# Designing a minibinder for a Bacteroidales lipocalin-like protein

The target is a lipocalin-like domain-containing protein from a Bacteroidales bacterium.

Target sequence: MRNTICLSIITTVLLLTACSKDKKSERFRLLTTPVWVSESILVDGEEAAGDWDFLNEFTGEAKFNEDGTGSFGSFTGQWRFNEAETEITITTETMPLPIVTIIIELTSERLEISTVTLNPKNPSESAEVTMIFKTR

Starting minibinder: SAKEAVKFEYIASQSLQFQLALFKLHKPNLSPEERAELIEEMLNHAEEGKSVLEEVDPGDSEKLIKKKEKIRKWFEEAIKLLEEARAQ

Co-folded model of the target and the binder:
């Protein structure tokens, strides 16, 4: 409706509120409720080191807010689930393009996500970057 | 502007399709033909994203000028790496 114009109409306001009230999935609540504290960053199963030290900018805390904003270590930006809630796409102010991550584990106590990237020093190689978080 | 925002959304979509292909490329036991096909797919997405990026007019916005430059560098590096991978 035409809806913001009808803000003074009680019925319309209630309908707008009801339409924006979605059912929050358990996975949505699991992701958005805690502050996530980084535990480790793995590259192909091994602790990130050397050429991967730039990944330390993602260490620290991560928070996925219900409004789709968030913070991810030293970055801030936005996040969203895919339809199946098996992927998180992250957009930050510092990184020019979105990053797709796959959710490997999401519980009330642990979040494990991974992504794949090209290796800038070894162009024929790709690497899986895994980030593991725990709740406080 | 709305027109420029649509261009950025299209560019982001190309980068997401690039990333999904990269997840496939990372799978074990790819045939050489599958690997080559994925590399070409990724090059096409990166080149298409860069092509549309060049049409973006950031105007006087420092934020958009910096964003355009960062995205250009991302695509150029991706293309460079994949062209090297294809040559092998």
């Amino acid at each position: 409706m035409r809806n913001t114009i009808c803000l003074s109409i009680i019925t319309t306001v209630l309908l707008l509120t009801a339409c924006s009230k979605d059912k929050k999935s358990e996975r949505f609540r699991l992701l958005t409720t805690p502050v996530w504290v980084s535990e480790s960053i793995l590259v192909d199963g091994e602790e990130a080191a050397g050429d991967w030290d730039f990944l330390n900018e993602f260490t620290g805390e991560a928070k996925f807010n219900e409004d789709g904003t968030g913070s991810f270590g030293s970055f801030t930006g936005q996040w969203r689930f895919n339809e199946a809630e098996t992927e998180i796409t992250i957009t930050t102010e510092t990184m020019p393009l979105p990053i797709v991550t796959i959710i490997i584990e999401l519980t009330s106590e642990r979040l494990e996500i991974s992504t794949v990237t090209l290796n800038p020093k070894n162009p024929s190689e790709s690497a899986e970057v895994t980030m593991i978080f725990k709740t406080r | 502007s709305a027109k420029e925002a649509v261009k950025f959304e299209y560019i982001a979509s190309q980068s997401l399709q690039f990333q999904l292909a990269l997840f496939k490329l990372h799978k074990p036991n790819l045939s050489p033909e599958e690997r080559a096909e994925l590399i070409e797919e990724m090059l096409n997405h990166a080149e298409e994203g860069k092509s549309v990026l060049e049409e973006v007019d950031p105007g006087d916005s420092e934020k958009l000028i910096k964003k355009k430059e960062k995205i250009r560098k991302w695509f150029e590096e991706a293309i460079k790496l994949l062209e090297e991978a294809r040559a092998q």

All structures and binding outcomes here come from computation, not from experimental measurement.

## Helix 1 and the target's S124–E128 stretch

What happens when the starting binder takes E9->D, I11->V and L25->F, all in helix 1?

Prediction: The modelled interaction gets stronger, and this variant becomes the baseline. L25 has no lasting contact with the target, whereas the larger F25 ring lies against target S124, E125 and S126. Binder position 9 stays clear, and position 11 still only grazes target L97. The ring is the likeliest contributor, though the swaps are not tested separately.

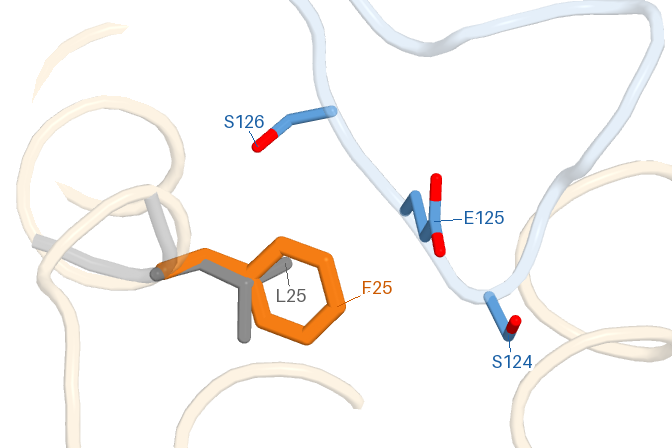
L25->F beside target S124, E125 and S126, with the old side chain gray, the new one orange and target residues blue. Each close-up shows one of several predicted models, with close polar atoms joined by dashes; the text counts only contacts that most of the models share.

How does the baseline respond to F25->D together with I71->A in helix 3?

Prediction: The pair is predicted to be severely damaging, and the model finds no reliable placement for the binder. Aspartate trades the ring for a negative charge near target E125, while alanine removes most of a side chain that rests on target P96 and L97. Either could hurt, and neither is kept.

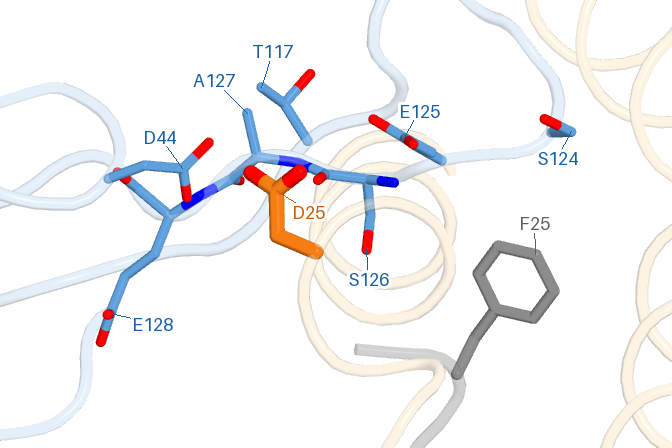
F25->D, overlaid on the earlier design's pose, near target T117 and S124–E128.

What about the neighboring swaps F25->P and H26->L?

Prediction: This variant is far less likely to bind, by the model, and has no dependable docked position. Binder H26 normally touches target V116, A127 and E128 and hydrogen-bonds to S126, a bond leucine's side chain cannot make. Proline removes the F25 ring and, lacking a backbone NH, may also distort the helix. The baseline stands.

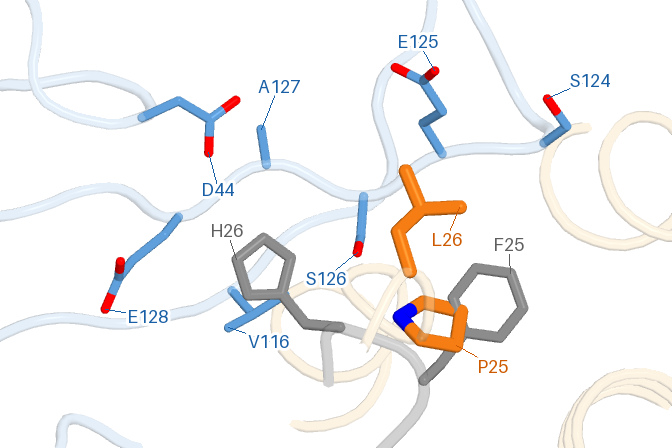
F25->P and H26->L, overlaid on the earlier design's pose, near target V116 and S124–E128.

## Around the target's P96–I102 and V116

How do L16->F in helix 1 and W74->Y in helix 3 fare?

Prediction: The modelled interaction gets much weaker, so both are dropped. Binder position 16 shifts from target P98 to V100, and Y74 still meets target L97 as tryptophan does. Elsewhere, binder Q19 gains contact with V100 and H26 loses target E128. The bulkier F16 may nudge helix 1 out of place, but these modest shifts hardly explain so large a loss.

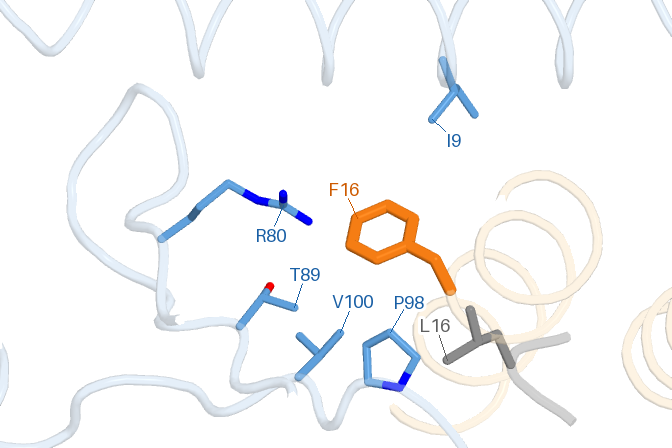
L16->F with target R80, T89, P98 and V100 among the surrounding residues.

What follows from L22->H and F23->M in helix 1, plus I71->Y?

Prediction: The combination is predicted to be highly damaging and is set aside, with the binding geometry left uncertain. In the baseline, L22 covers target V116, T117 and L118, while F23 sits on V100, I102, T115 and V116. A polar ring and a flexible chain probably suit that largely nonpolar surface less well. Tyrosine may also crowd the space I71 fills beside target P96 and L97.

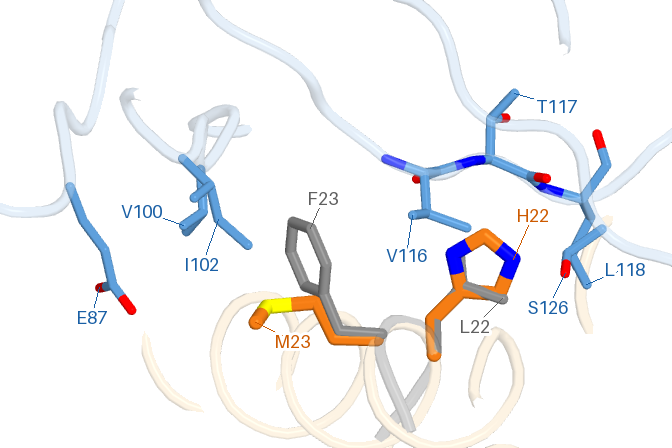
L22->H and F23->M, overlaid on the earlier design's pose, near target V100, I102 and V116–L118.

What is the effect of H26->Q with K63->D in helix 3?

Prediction: The variant is less likely to bind, by the model, and the baseline is unchanged. Binder Q26 keeps the hydrogen bond to target S126 and the contact with V116, but no longer reaches A127 or E128. Reversing the charge at binder position 63 removes a salt bridge to target E93. Both losses are plausible causes.

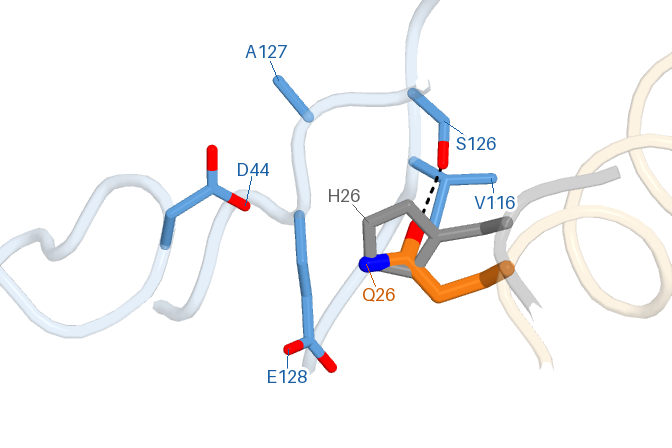
H26->Q beside target V116, S126, A127 and E128.

## Helix 3 and its neighbors

How does helix 3 take A78->S and A85->L?

Prediction: The modelled interaction gets stronger, and both swaps join the baseline. Binder position 78 only brushes target L118, before and after. A85 touches target P123 and S124, while L85 touches just S124. Binder F25 and Q88 lose their links to S124, and E84 leaves P123. Leucine may cover this loop better than alanine, but the contacts offer no clear reason for the gain.

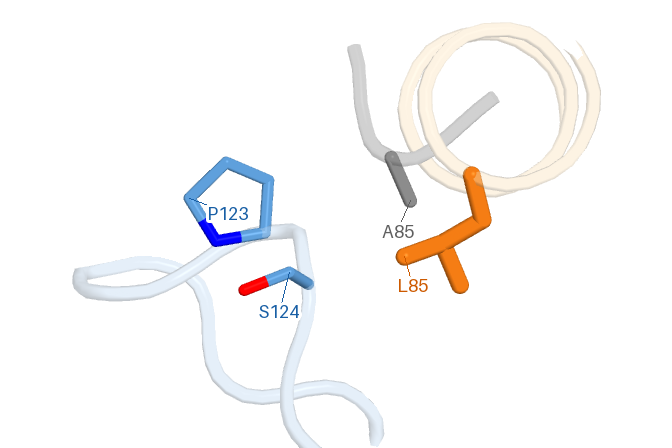
A85->L next to target P123 and S124.

What if L16->F is paired with F23->L?

Prediction: Binding becomes far less likely, by the model, which cannot settle on how the two proteins meet. Binder F23 spans target V100–I102, T115 and V116, and the smaller leucine probably fills that patch poorly. F16 also adds bulk where leucine fits against target P98 and V100. Both swaps are discarded, with the blame unresolved.

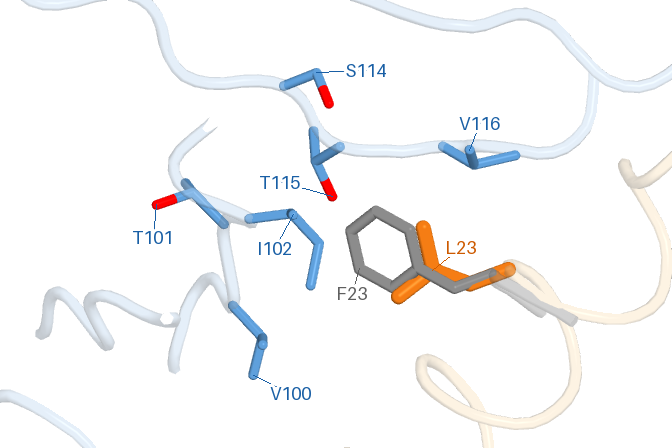
F23->L among target V100–I102 and S114–V116.

Where do R35->Y in helix 2 and K70->L in helix 3 lead?

Prediction: Together they are predicted to be very damaging, leaving no trustworthy complex, and neither is retained. Binder R35 only skims target S124 in this baseline, and K70 leans on target P96. Such light contacts do not explain the loss. Removing two positive charges may matter, since target E93 and E125 make both regions acidic.

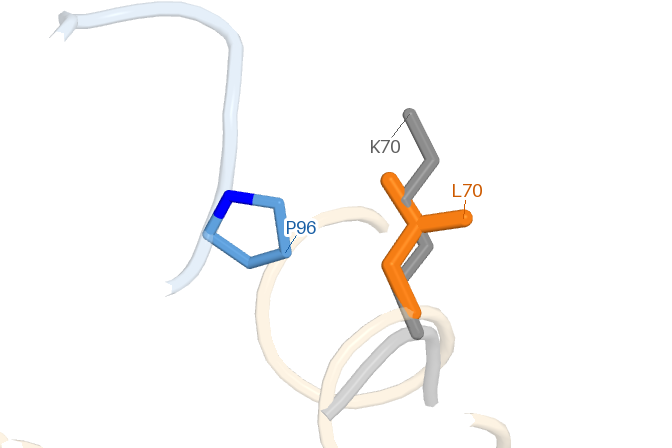
K70->L beside target P96.

What comes of Q19->M in helix 1 with L81->K and L85->N in helix 3?

Prediction: The modelled interaction gets far weaker, with no convincing arrangement, so the baseline holds. Binder Q19 hydrogen-bonds to the target backbone at P98 and V100, which methionine cannot reproduce. The other swaps put polar groups where L81 meets target L118 and P123 and where L85 meets S124. Any of these mismatches could contribute.

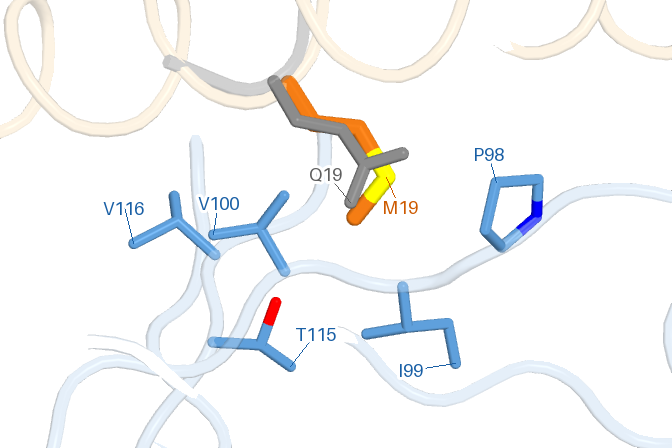
Q19->M, overlaid on the earlier design's pose, near target P98–V100, T115 and V116.

## The margins of the interface and L22

What do Q17->D in helix 1 and K50->L in helix 2 do?

Prediction: The pair is predicted to be advantageous and is carried forward. Neither position contacts the target consistently, before or after, although binder F18 now reaches target L118. The effect may be indirect, perhaps through the way the helices sit together, but the contacts leave the cause open.

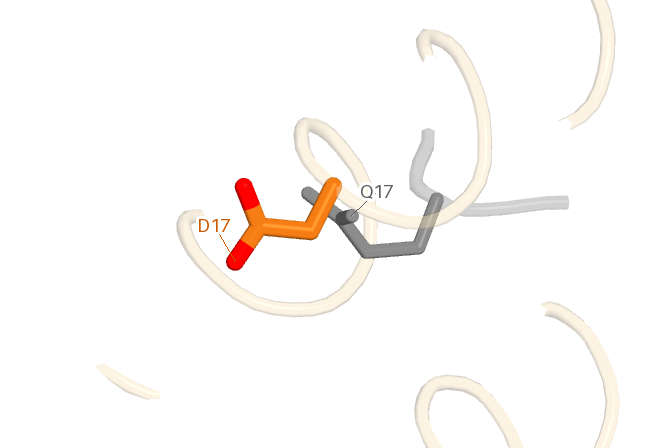
Q17->D, with no target residue close enough to be drawn.

How does helix 1 handle D9->S, L20->M and L22->Y?

Prediction: This variant is much less likely to bind, by the model, and is not adopted; its position on the target is unresolved. Binder D9 has no regular target partner, and L20 only grazes target E87 and V100. That makes position 22 the main suspect, as tyrosine may be too large for leucine's seat on target V116–L118.

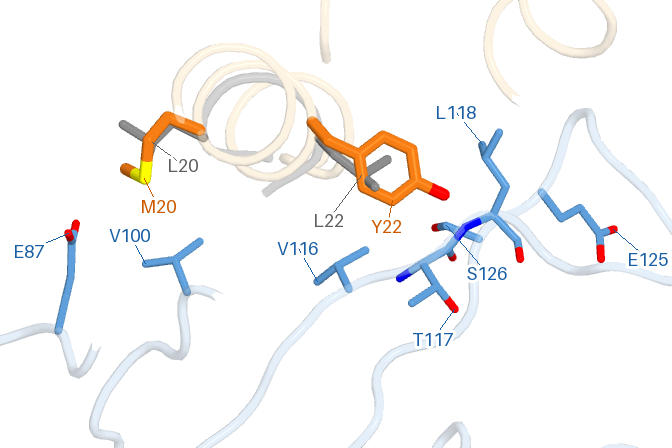
L20->M and L22->Y near target E87, V100, V116–L118, E125 and S126.

What about two lysines, L20->K in helix 1 and E47->K in helix 2?

Prediction: The modelled interaction gets stronger, making this the new baseline. Neither lysine holds a lasting contact, and position 20 gives up its faint touch on target E87 and V100. Binder F25 regains target E125 and S126, while F18 leaves L118. Added positive charge may complement the target's nearby glutamates, although no direct pairing by either lysine supports this.

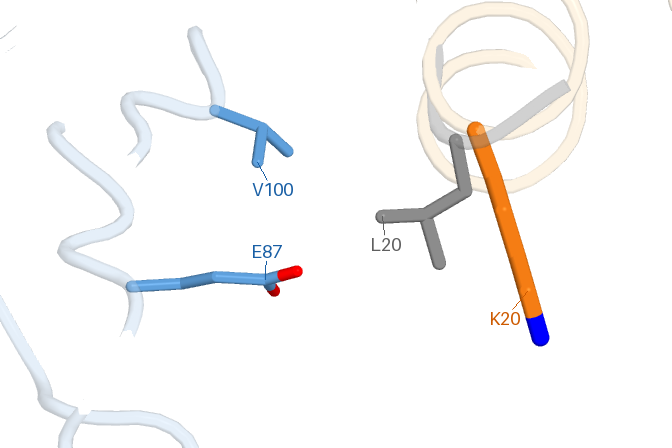
L20->K near target E87 and V100.

## The target's E125 loop and L97

How do H26->M and L85->T compare with the baseline?

Prediction: They are predicted to be strongly damaging and are left out. Binder M26 touches target V116 and S126–E128 but lacks histidine's hydrogen bond to S126. The shorter T85 loses leucine's contact with target E125. Binder F25 also leaves E125 and S126, and R35 loses the salt bridge it now makes to E125. New contacts, including a salt bridge from binder K20 to target E87, apparently cannot offset the looser hold on this loop.

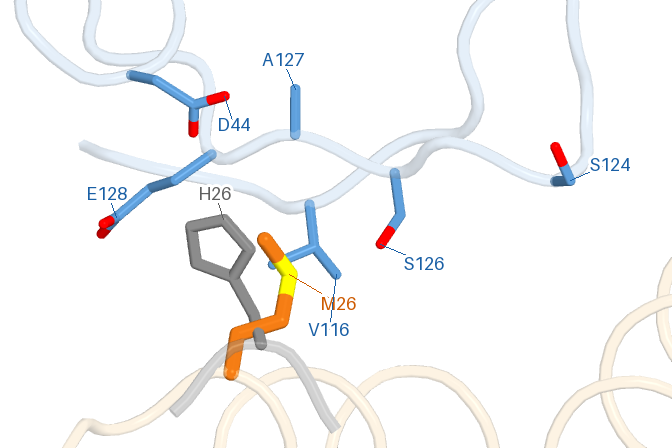
H26->M beside target V116, S124 and S126–E128.

What happens with L22->Q and F25->Y, plus F75->Q in helix 3?

Prediction: The modelled interaction gets much weaker, and the baseline stays. The polar Q22 keeps target V116 and T117 but loses L118. Y25 leaves target E125 and S126 and only skims P123 and S124, while Q75 loses a faint contact with L97. Binder R35 and L85 also lose E125, and H26 loses target A127. The added polar groups may unsettle the fit across this region.

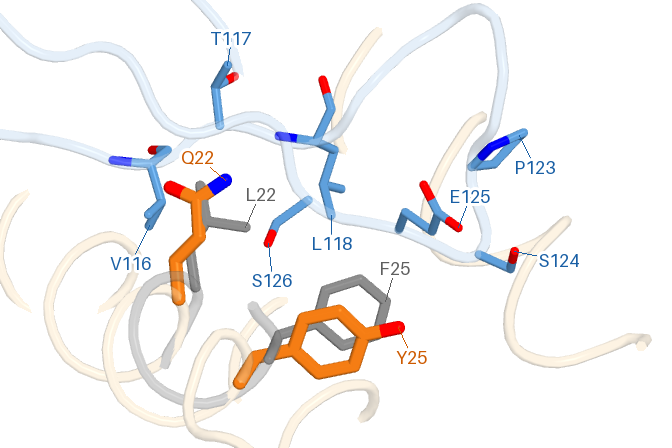
L22->Q and F25->Y near target V116–L118 and P123–S126.

How does L22->H fare alongside F75->Y?

Prediction: The variant is less likely to bind, by the model, and is not kept. Binder H22 retains target V116–L118 and adds a hydrogen bond to S126. However, binder H26 loses its own bond to that serine, and F25 loses target E125 and S126. The new bond seems to displace an existing one rather than add to it. Y75 also loses the slight touch on target L97.

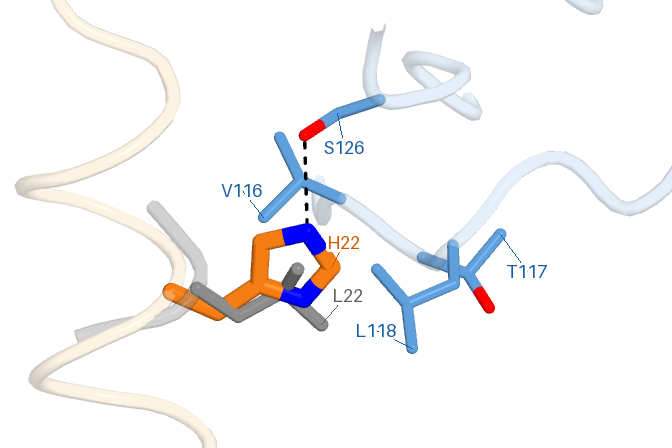
L22->H beside target V116–L118 and S126.

What do two valines, S15->V in helix 1 and L85->V, bring?

Prediction: The pair is predicted to be very damaging and is not carried forward. Binder V15 adds target P98 to its L97 contact, but V85 moves from target E125 to P123 and S124. Binder F25 loses E125 and S126, and R35 trades its salt bridge for a hydrogen bond to the S124 backbone. Gains at target L118 and E93 seem not to compensate. Valine's branching near the backbone also makes it a poorer helix former than leucine.

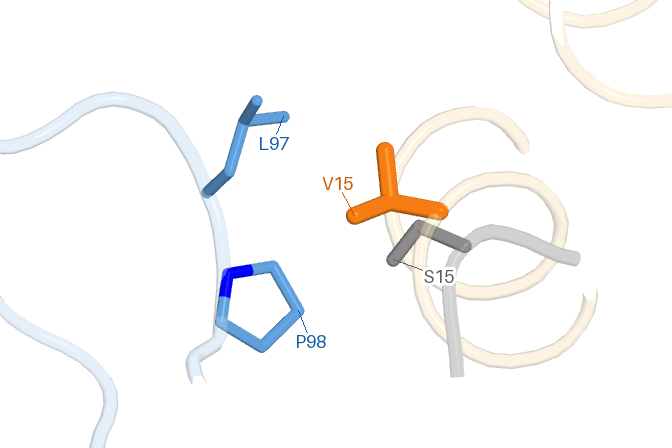
S15->V next to target L97 and P98.

## What this target wants from a binder

The best design carries E9->D, I11->V, Q17->D, L20->K, L25->F, E47->K, K50->L, A78->S and A85->L. By the model, it is far more likely to bind than the starting design, and its interface is predicted with confidence.

Best design: SAKEAVKFDYVASQSLDFQKALFKFHKPNLSPEERAELIEEMLNHAKEGLSVLEEVDPGDSEKLIKKKEKIRKWFEESIKLLEELRAQ

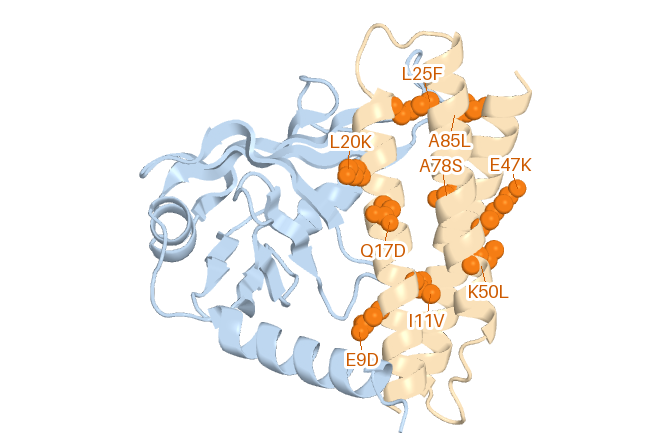
The whole final complex, with the target pale blue, the binder pale orange and side chains that differ from the start as orange spheres.

The predictions favor a closely fitted, mostly nonpolar face on binder helix 1: L16 on target P98, L22 on V116–L118, and F23 across V100, I102, T115 and V116. Two polar binder residues complete it, with Q19 hydrogen-bonding to the target backbone at P98 and V100, and H26 to S126. From helix 3, K70, I71 and W74 cover target P96 and L97, while L81 and L82 meet L118.

Around target E125, the predictions favor phenylalanine at binder position 25, arginine at 35 and leucine at 85. Extra positive charge at the margins may help too.

They disfavor added bulk at binder position 16, polar or larger residues at 22, loss of the ring at 23 or 26, and shorter side chains at 85. Extra contacts are no guarantee of a better prediction when the hold on target E125 and S126 slips. Because every variant combines swaps, these preferences are inferences rather than isolated effects.